Student: The target is the phage portal protein from an Oscillospiraceae bacterium: MADENVTYAGNLSAFFAQNAQPIETVKVAVSKRFIDPTTGKPAEWELKAIPADKNGKLRNKNLKPVPVEGKHGVYTMQLDTAKYFSEMIAATVAFPNLSDAELQNSYGVMGEEALLGKMLLPGEYDNLLAAVQSVNGYDEDAEKQADEVQQVKN

The starting minibinder is: QPTLKELKKEAKKLPKPKRNMFRIQAQDAMSQFGVSDDDDDDDEALSGLDPEDRAELMRRLAGQLRELQR

Here is the predicted structure of the unmutated complex.
Amino acid sequence: MADENVTYAGNLSAFFAQNAQPIETVKVAVSKRFIDPTTGKPAEWELKAIPADKNGKLRNKNLKPVPVEGKHGVYTMQLDTAKYFSEMIAATVAFPNLSDAELQNSYGVMGEEALLGKMLLPGEYDNLLAAVQSVNGYDEDAEKQADEVQQVKN
Amino acid sequence: QPTLKELKKEAKKLPKPKRNMFRIQAQDAMSQFGVSDDDDDDDEALSGLDPEDRAELMRRLAGQLRELQR
Repeated sequence: MADENVTYAGNLSAFFAQNAQPIETVKVAVSKRFIDPTTGKPAEWELKAIPADKNGKLRNKNLKPVPVEGKHGVYTMQLDTAKYFSEMIAATVAFPNLSDAELQNSYGVMGEEALLGKMLLPGEYDNLLAAVQSVNGYDEDAEKQADEVQQVKN
Repeated sequence: QPTLKELKKEAKKLPKPKRNMFRIQAQDAMSQFGVSDDDDDDDEALSGLDPEDRAELMRRLAGQLRELQR
């Protein structure tokens, strides 16, 4: 090792924020009902993975106390799954802006969860949720398929 | 009362996004009871809980699965 200025930094250089590849957005088709006026075609939604610390905060804020049956004043914490995942969608969707007040008002609601429930058909919502899970690395089926392919060497 | 293995088998029948939701819910619940989901023997993983805690955990997991099946 002849380069004295690189000995320490070379081990960490790839991990510095300025050198890491940015988290890229992914465009997905969610619904055919929202036409982009500039293209005349269904507008694509843009998704961007959220950092792990933000996901942890979303889980923590959506834990609710649930009374333990038969034990007065004793509670456990239960993840409010519907709310957690609706907030994960809102945090992952870069476009359209689900927090836009005028957009929410046009559907007569307040909040991103209520907006999604008014904007989307049930199948569209499920498809969006699946895409959000995939972008954030929660797609168990893709991991299983990759592992199965690597196991087949014969 | 269903076993953890039976609940996981039923969860496999859910649409993919709901299977992922159940997996995440179950990991969170089990962690709160100090139980690891990495044990190959699901019933063995629960053996360290007293009966009341095991019953409460299983009731909660079953309730979570039922909610996702709606």

All structures and binding effects here are computed, not measured.

Is M to Q at position 21 expected to increase the binder's affinity?

Tutor: No; a decrease is expected. M21 rests against target T81 and F85, and with glutamine the binder cannot be placed reliably. Losing that hydrophobic contact may be the cost in this setting.

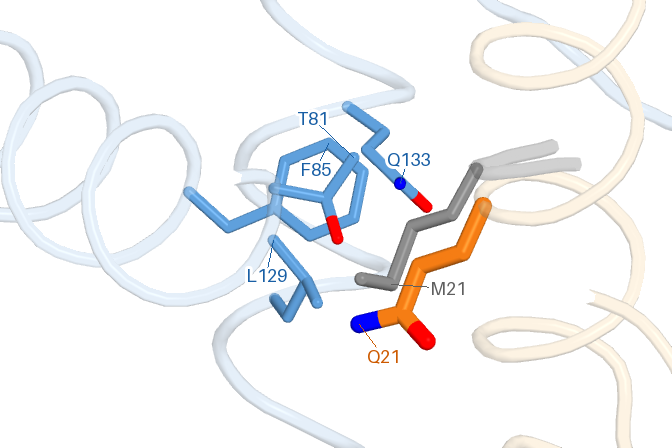
M to Q at position 21, with the old side chain gray, the new one orange and target residues, including T81 and F85, blue. Throughout, dashed lines are the polar contacts of just the one model drawn; a bond that most other predictions lack is treated as absent in the text.

Student: Would E to D at position 67 tighten or loosen the grip?

Tutor: Neither, likely. Neither acid makes a lasting target contact, so the starting design remains the current lead.

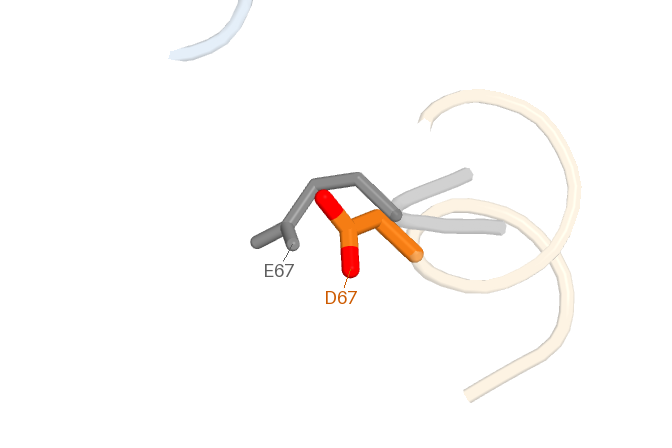
E to D at position 67, with no target residue close enough to draw.

Student: Would K to Q at position 12, R to P at 23, D to W at 53 and R to Q at 60 make the binder better?

Tutor: Probably not; it looks worse. In the lead, R23 hydrogen-bonds to target Y138's backbone, and R60 to target T76 and M77. The variant's placement is uncertain. Proline may disrupt helix 2, but this step cannot single it out.

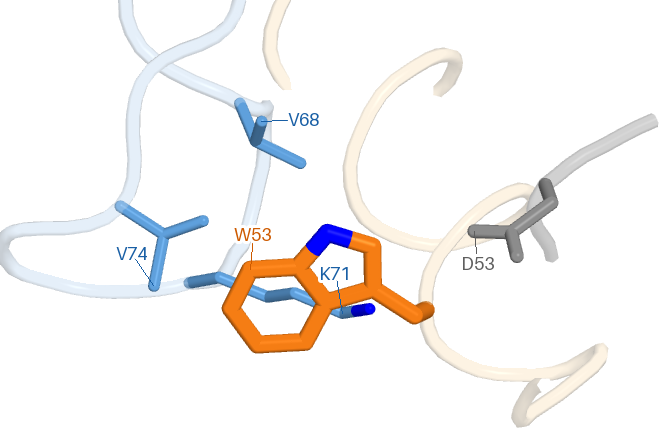
D to W at position 53, overlaid on the earlier pose near target V68, K71 and V74.

Student: Is the version with K to L at position 16, F to N at 33, E to D at 56 and R to A at 60 a better binder than the current lead?

Tutor: No, it is predicted to be poorer, with no dependable binding position. Leucine cannot keep K16's salt bridge to target D139, nor alanine R60's hydrogen bonds, though any of the four might matter.

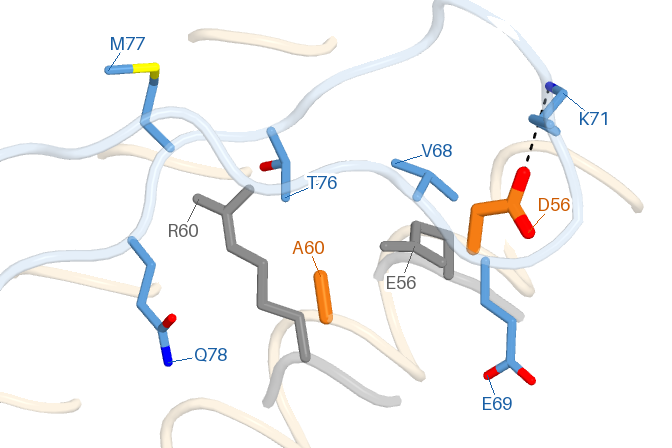
E to D at position 56 and R to A at 60, near target V68, T76 and M77.

Student: Do N to A at position 20, M to L at 21, I to T at 24 and D to E at 28 weaken or strengthen binding?

Tutor: They weaken predicted binding. The original residues meet target Q133, T81, F85, Y138 and R59 along one helix face. Changing them together may spoil that fit, but the new contacts are unclear.

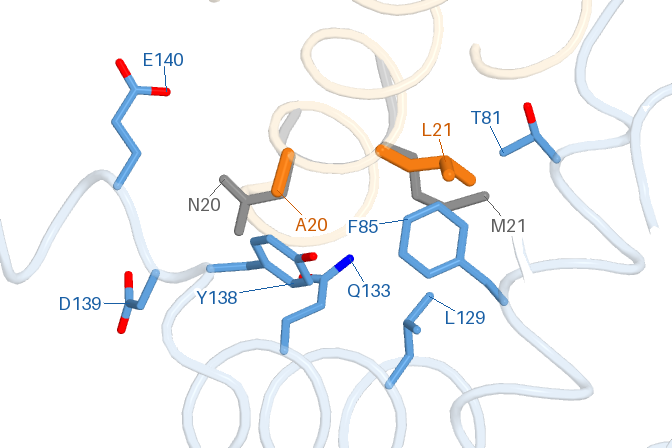
N to A at position 20 and M to L at 21, overlaid on the earlier pose near target F85 and Q133.

Student: Is Q to F at position 32 expected to increase affinity?

Tutor: No; a decrease is expected. Q32 hydrogen-bonds to target M77's backbone, which a phenyl ring cannot do. That is a plausible cause, though no trustworthy arrangement emerges.

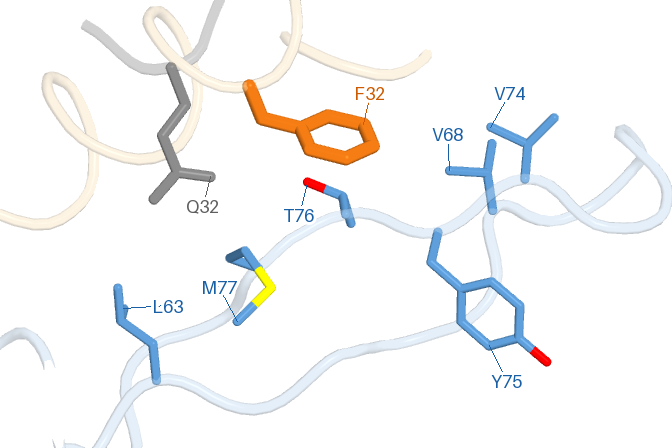
Q to F at position 32, near target T76 and M77.

Student: Would K to Y at position 18 tighten or loosen the grip?

Tutor: Tighten it, by prediction. K18 has no stable partner, whereas tyrosine lies against target D126 and L129 and hydrogen-bonds to D126. A ring with a hydroxyl seems to suit this partly greasy, partly polar patch. This becomes the current lead.

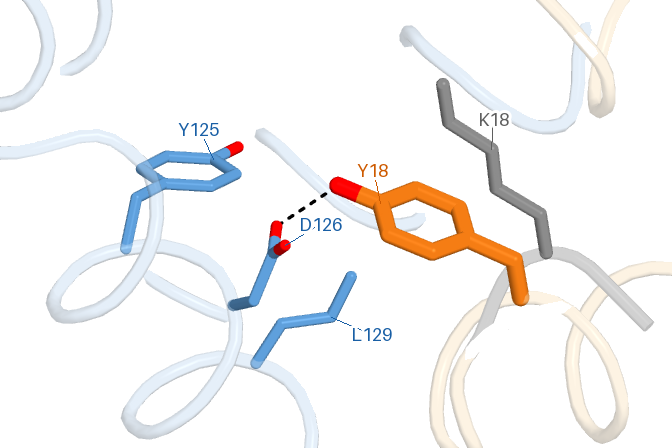
K to Y at position 18, near target Y125, D126 and L129.

Student: Would K to R at position 12, P to N at 17 and Q to F at 25 improve the binder?

Tutor: Probably not; it looks far worse. P17 nestles against target D126, L129 and A130, Q25 hydrogen-bonds to target T81, and K12 has no regular contact. The variant cannot be positioned with confidence, perhaps because one or both contact sites are disturbed.

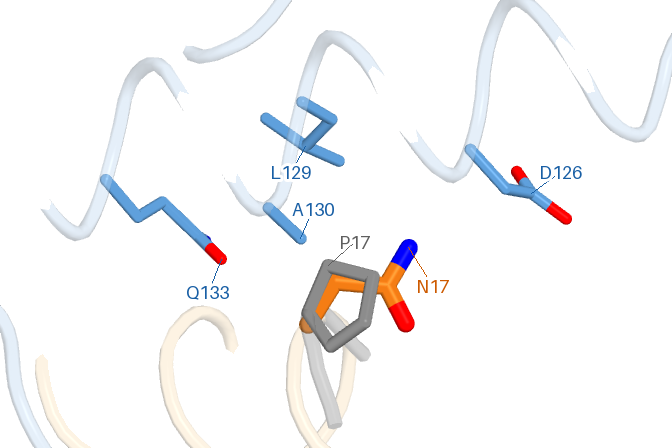
P to N at position 17, near target D126, L129 and A130.

Student: Does the version with K to Q at position 12, D to E at 39 and E to D at 52 bind better than the current lead?

Tutor: No, they are predicted to be on par, so the lead stays. Position 39 no longer sits near target E148's like charge, but Q12 only grazes target E140, and either acid at 52 only brushes target K71.

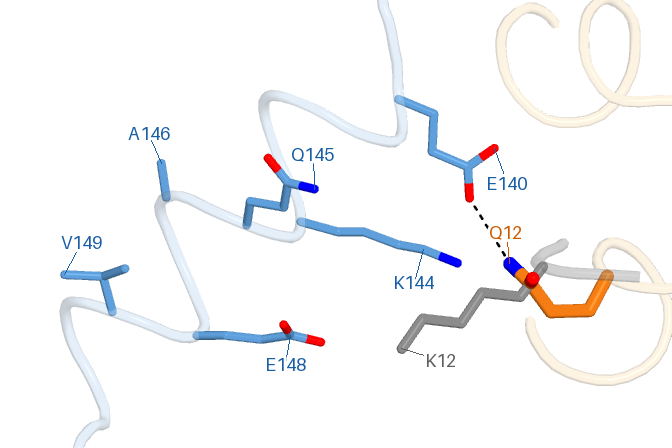
K to Q at position 12, near target E140 and K144.

Student: Do M to Q at position 21, Q to E at 25 and R to Q at 60 weaken or strengthen binding?

Tutor: They strengthen modelled binding, and all three carry forward. The binder shifts: Q21 keeps the contact with target F85 and hydrogen-bonds to Q133, while E25 trades target T81 for a salt bridge with target R59. Position 60 loses its hydrogen bonds, but Y18 now reaches F85. Since Q21 alone looks worse, its effect apparently depends on the surrounding mutations.

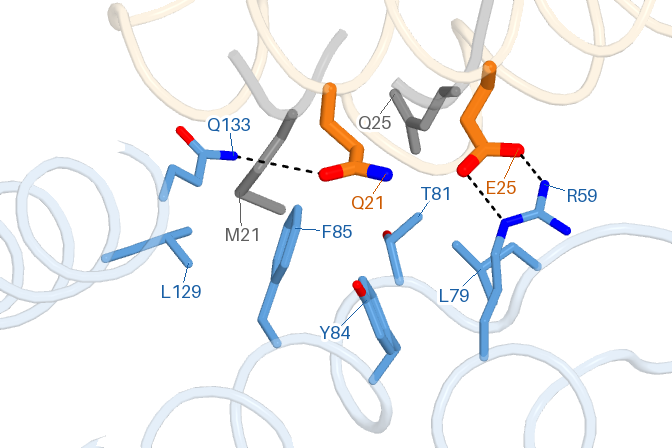
M to Q at position 21 and Q to E at 25, near target R59, F85 and Q133.

Student: Is E to V at position 67 expected to increase affinity?

Tutor: No; no change is expected, and E67 stays. Valine keeps the contacts with target Q78 and T81. It loses a salt bridge to target K64 but also the repulsion from D80, and these may cancel.

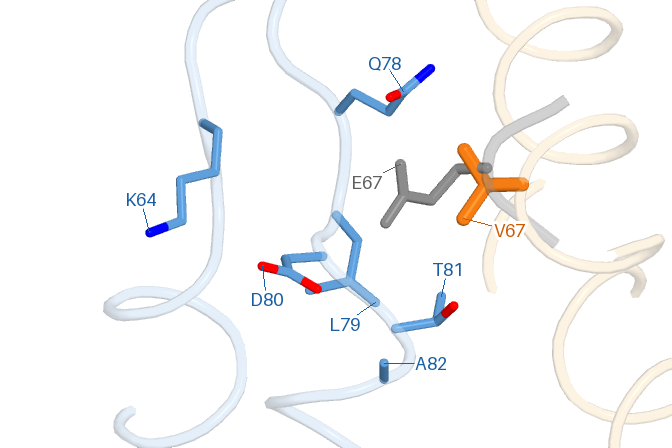
E to V at position 67, near target K64, Q78, D80 and T81.

Student: Would P to H at position 15, K to H at 16, N to Y at 20 and D to Y at 28 tighten or loosen the grip?

Tutor: Loosen it greatly, in the prediction, leaving the placement unresolved. N20 hydrogen-bonds to target Q133 and Y138, and D28 pairs with target R59. Tyrosine may be too bulky at 20, but no mutation is isolated.

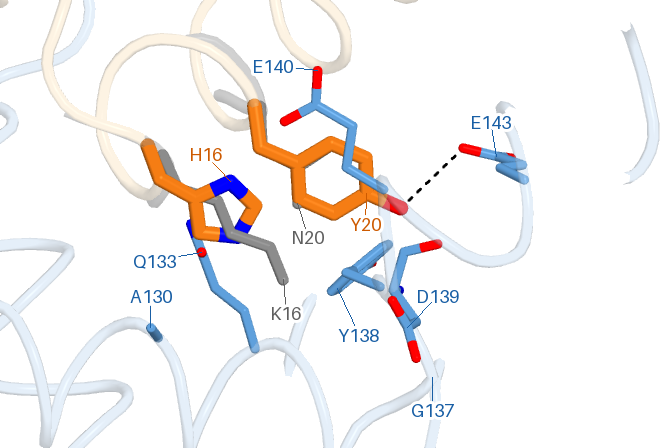
N to Y at position 20 and K to H at 16, near target Q133, Y138 and E140.

Student: Would L to I at position 4, Q to K at 27, D to Y at 28 and E to D at 67 make the binder better?

Tutor: Probably, yes, and this becomes the current lead. K27 gains a salt bridge to target E143, and Y28 leans against target R59 in place of a charge pair. D67 gives up target K64 but hydrogen-bonds to T81. Position 4 has no steady contact either way. The credit belongs to the set.

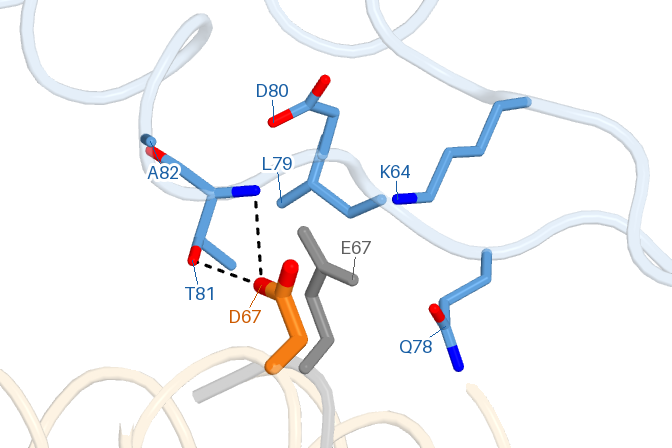
E to D at position 67, near target K64, D80 and T81.

Student: Is the version with E to V at position 56 a better binder than the current lead?

Tutor: Yes, it is predicted to be better, and it is kept. E56 touches target V68, while valine meets V74, plausibly a better hydrophobic match. Nearby, binder R59 gains contact with target T76 and Q60 bonds to target M77's backbone, though some other polar contacts disappear.

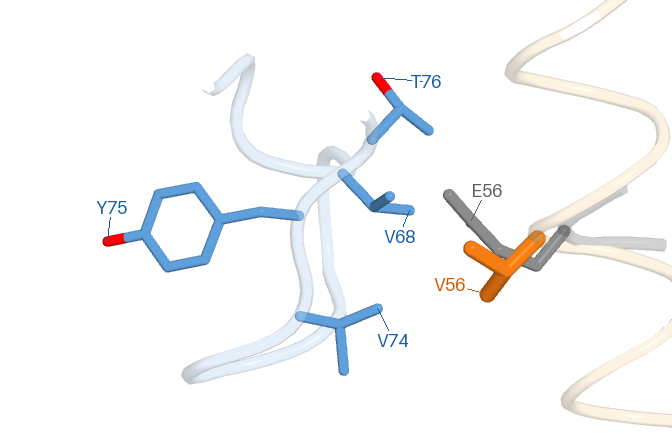
E to V at position 56, near target V68 and V74.

Student: Do P to H at position 17, Q to L at 21, E to Y at 25 and Q to V at 64 weaken or strengthen binding?

Tutor: They sharply weaken predicted binding, and no reliable arrangement appears. P17's snug fit, Q21's bond to target Q133, E25's salt bridge and Q64's bond to target L79's backbone are all at risk, so the cause is ambiguous.

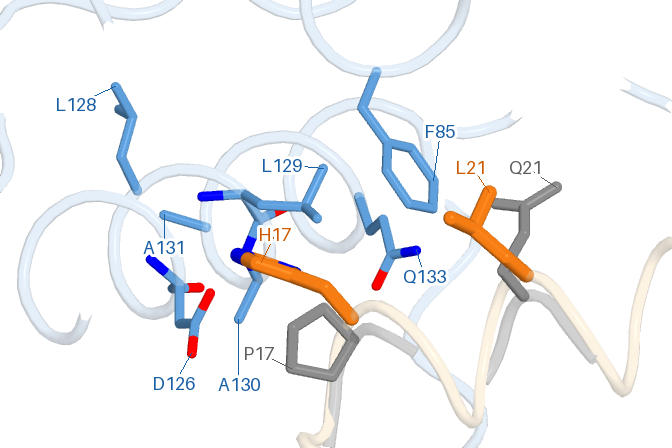
Q to L at position 21 and P to H at 17, overlaid on the earlier pose near target F85, L129 and Q133.

Student: Is P to N at position 17, alone, expected to increase affinity?

Tutor: No; a large decrease is expected, with the binder's position in doubt. Proline's compact, rigid ring may both fit against target L129 and A130 and set the backbone for its hydrogen bond to Q133. That would also fit the poor result of the step containing histidine here.

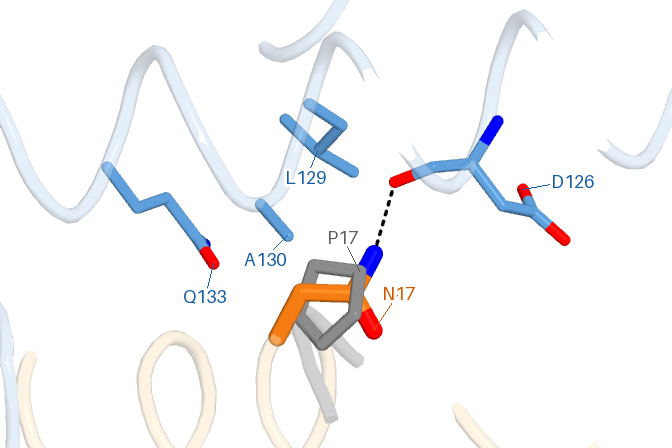
P to N at position 17, near target L129, A130 and Q133.

Student: Would Q to Y at position 21, Y to N at 28 and D to S at 40 tighten or loosen the grip?

Tutor: Loosen it considerably, as modelled. Y21 touches target L79, T81 and F85 but lacks the Q133 hydrogen bond, and N28 loses target R59. Such losses may outweigh removing D40's repulsion from target E148.

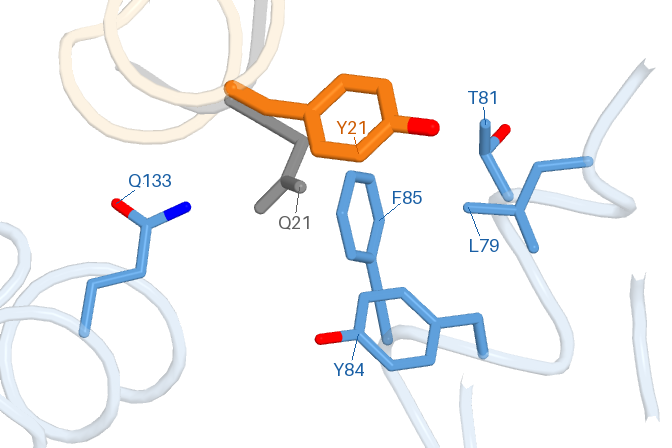
Q to Y at position 21, near target L79, T81 and F85.

Student: Would Y to S at position 18 make the binder better?

Tutor: Probably not; it looks far worse. Y18 spans target F85, D126 and L129, whereas serine scarcely reaches F85 and loses the D126 hydrogen bond. A hydroxyl without the ring's reach seems insufficient.

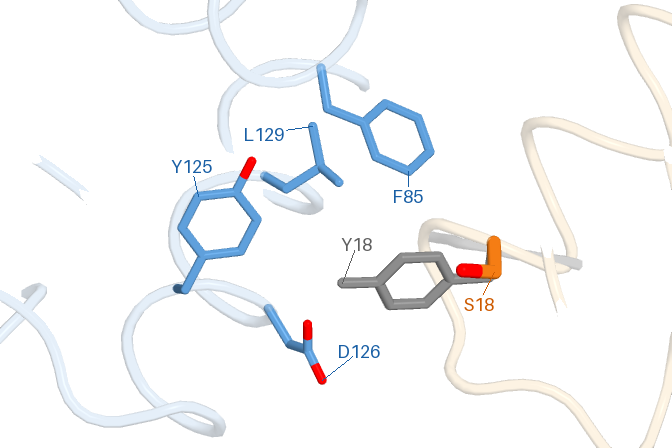
Y to S at position 18, near target F85, D126 and L129.

Student: Which design is best overall?

Tutor: The lead that gains V56, which also carries Y18, Q21, E25, Q60, I4, K27, Y28 and D67. It is predicted to bind far better than the start, with a confidently modelled interface: QPTIKELKKEAKKLPKPYRNQFRIEAKYAMSQFGVSDDDDDDDEALSGLDPEDRAVLMRQLAGQLRDLQR

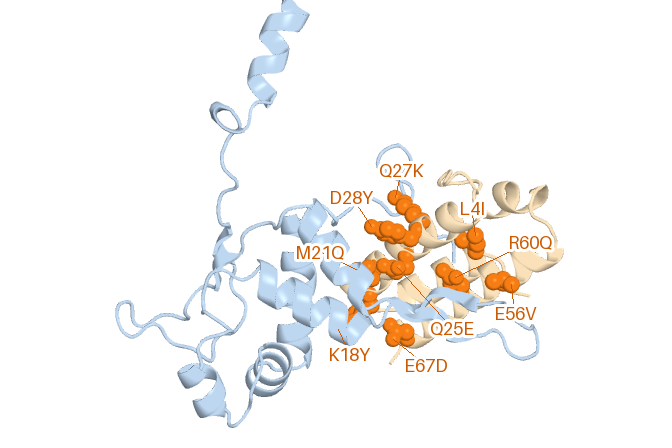
The final complex, with the target pale blue, the binder pale orange and side chains that differ from the start as orange spheres.

Student: What does this target want from a binder?

Tutor: On helix 2, the predictions favor proline at 17 and tyrosine at 18 against the target's D126 and L129 patch. On helix 4, they favor a small hydrophobic residue at 56, beside target V74. Single mutations support all three.

With less direct evidence, they favor amides at 20 and 21 for target Q133, hydrophobic I24 for target Y138, and an acid at 25 with an aromatic at 28 for target R59. A positive charge suits target E143, whose partner in the final model is R23. Polar Q60, Q64 and D67 bond to the target backbone at M77, L79 and T81.

They disfavor replacing P17, shrinking Y18 or putting phenylalanine at 32, and suggest little gain from conservative swaps at the interface's edge.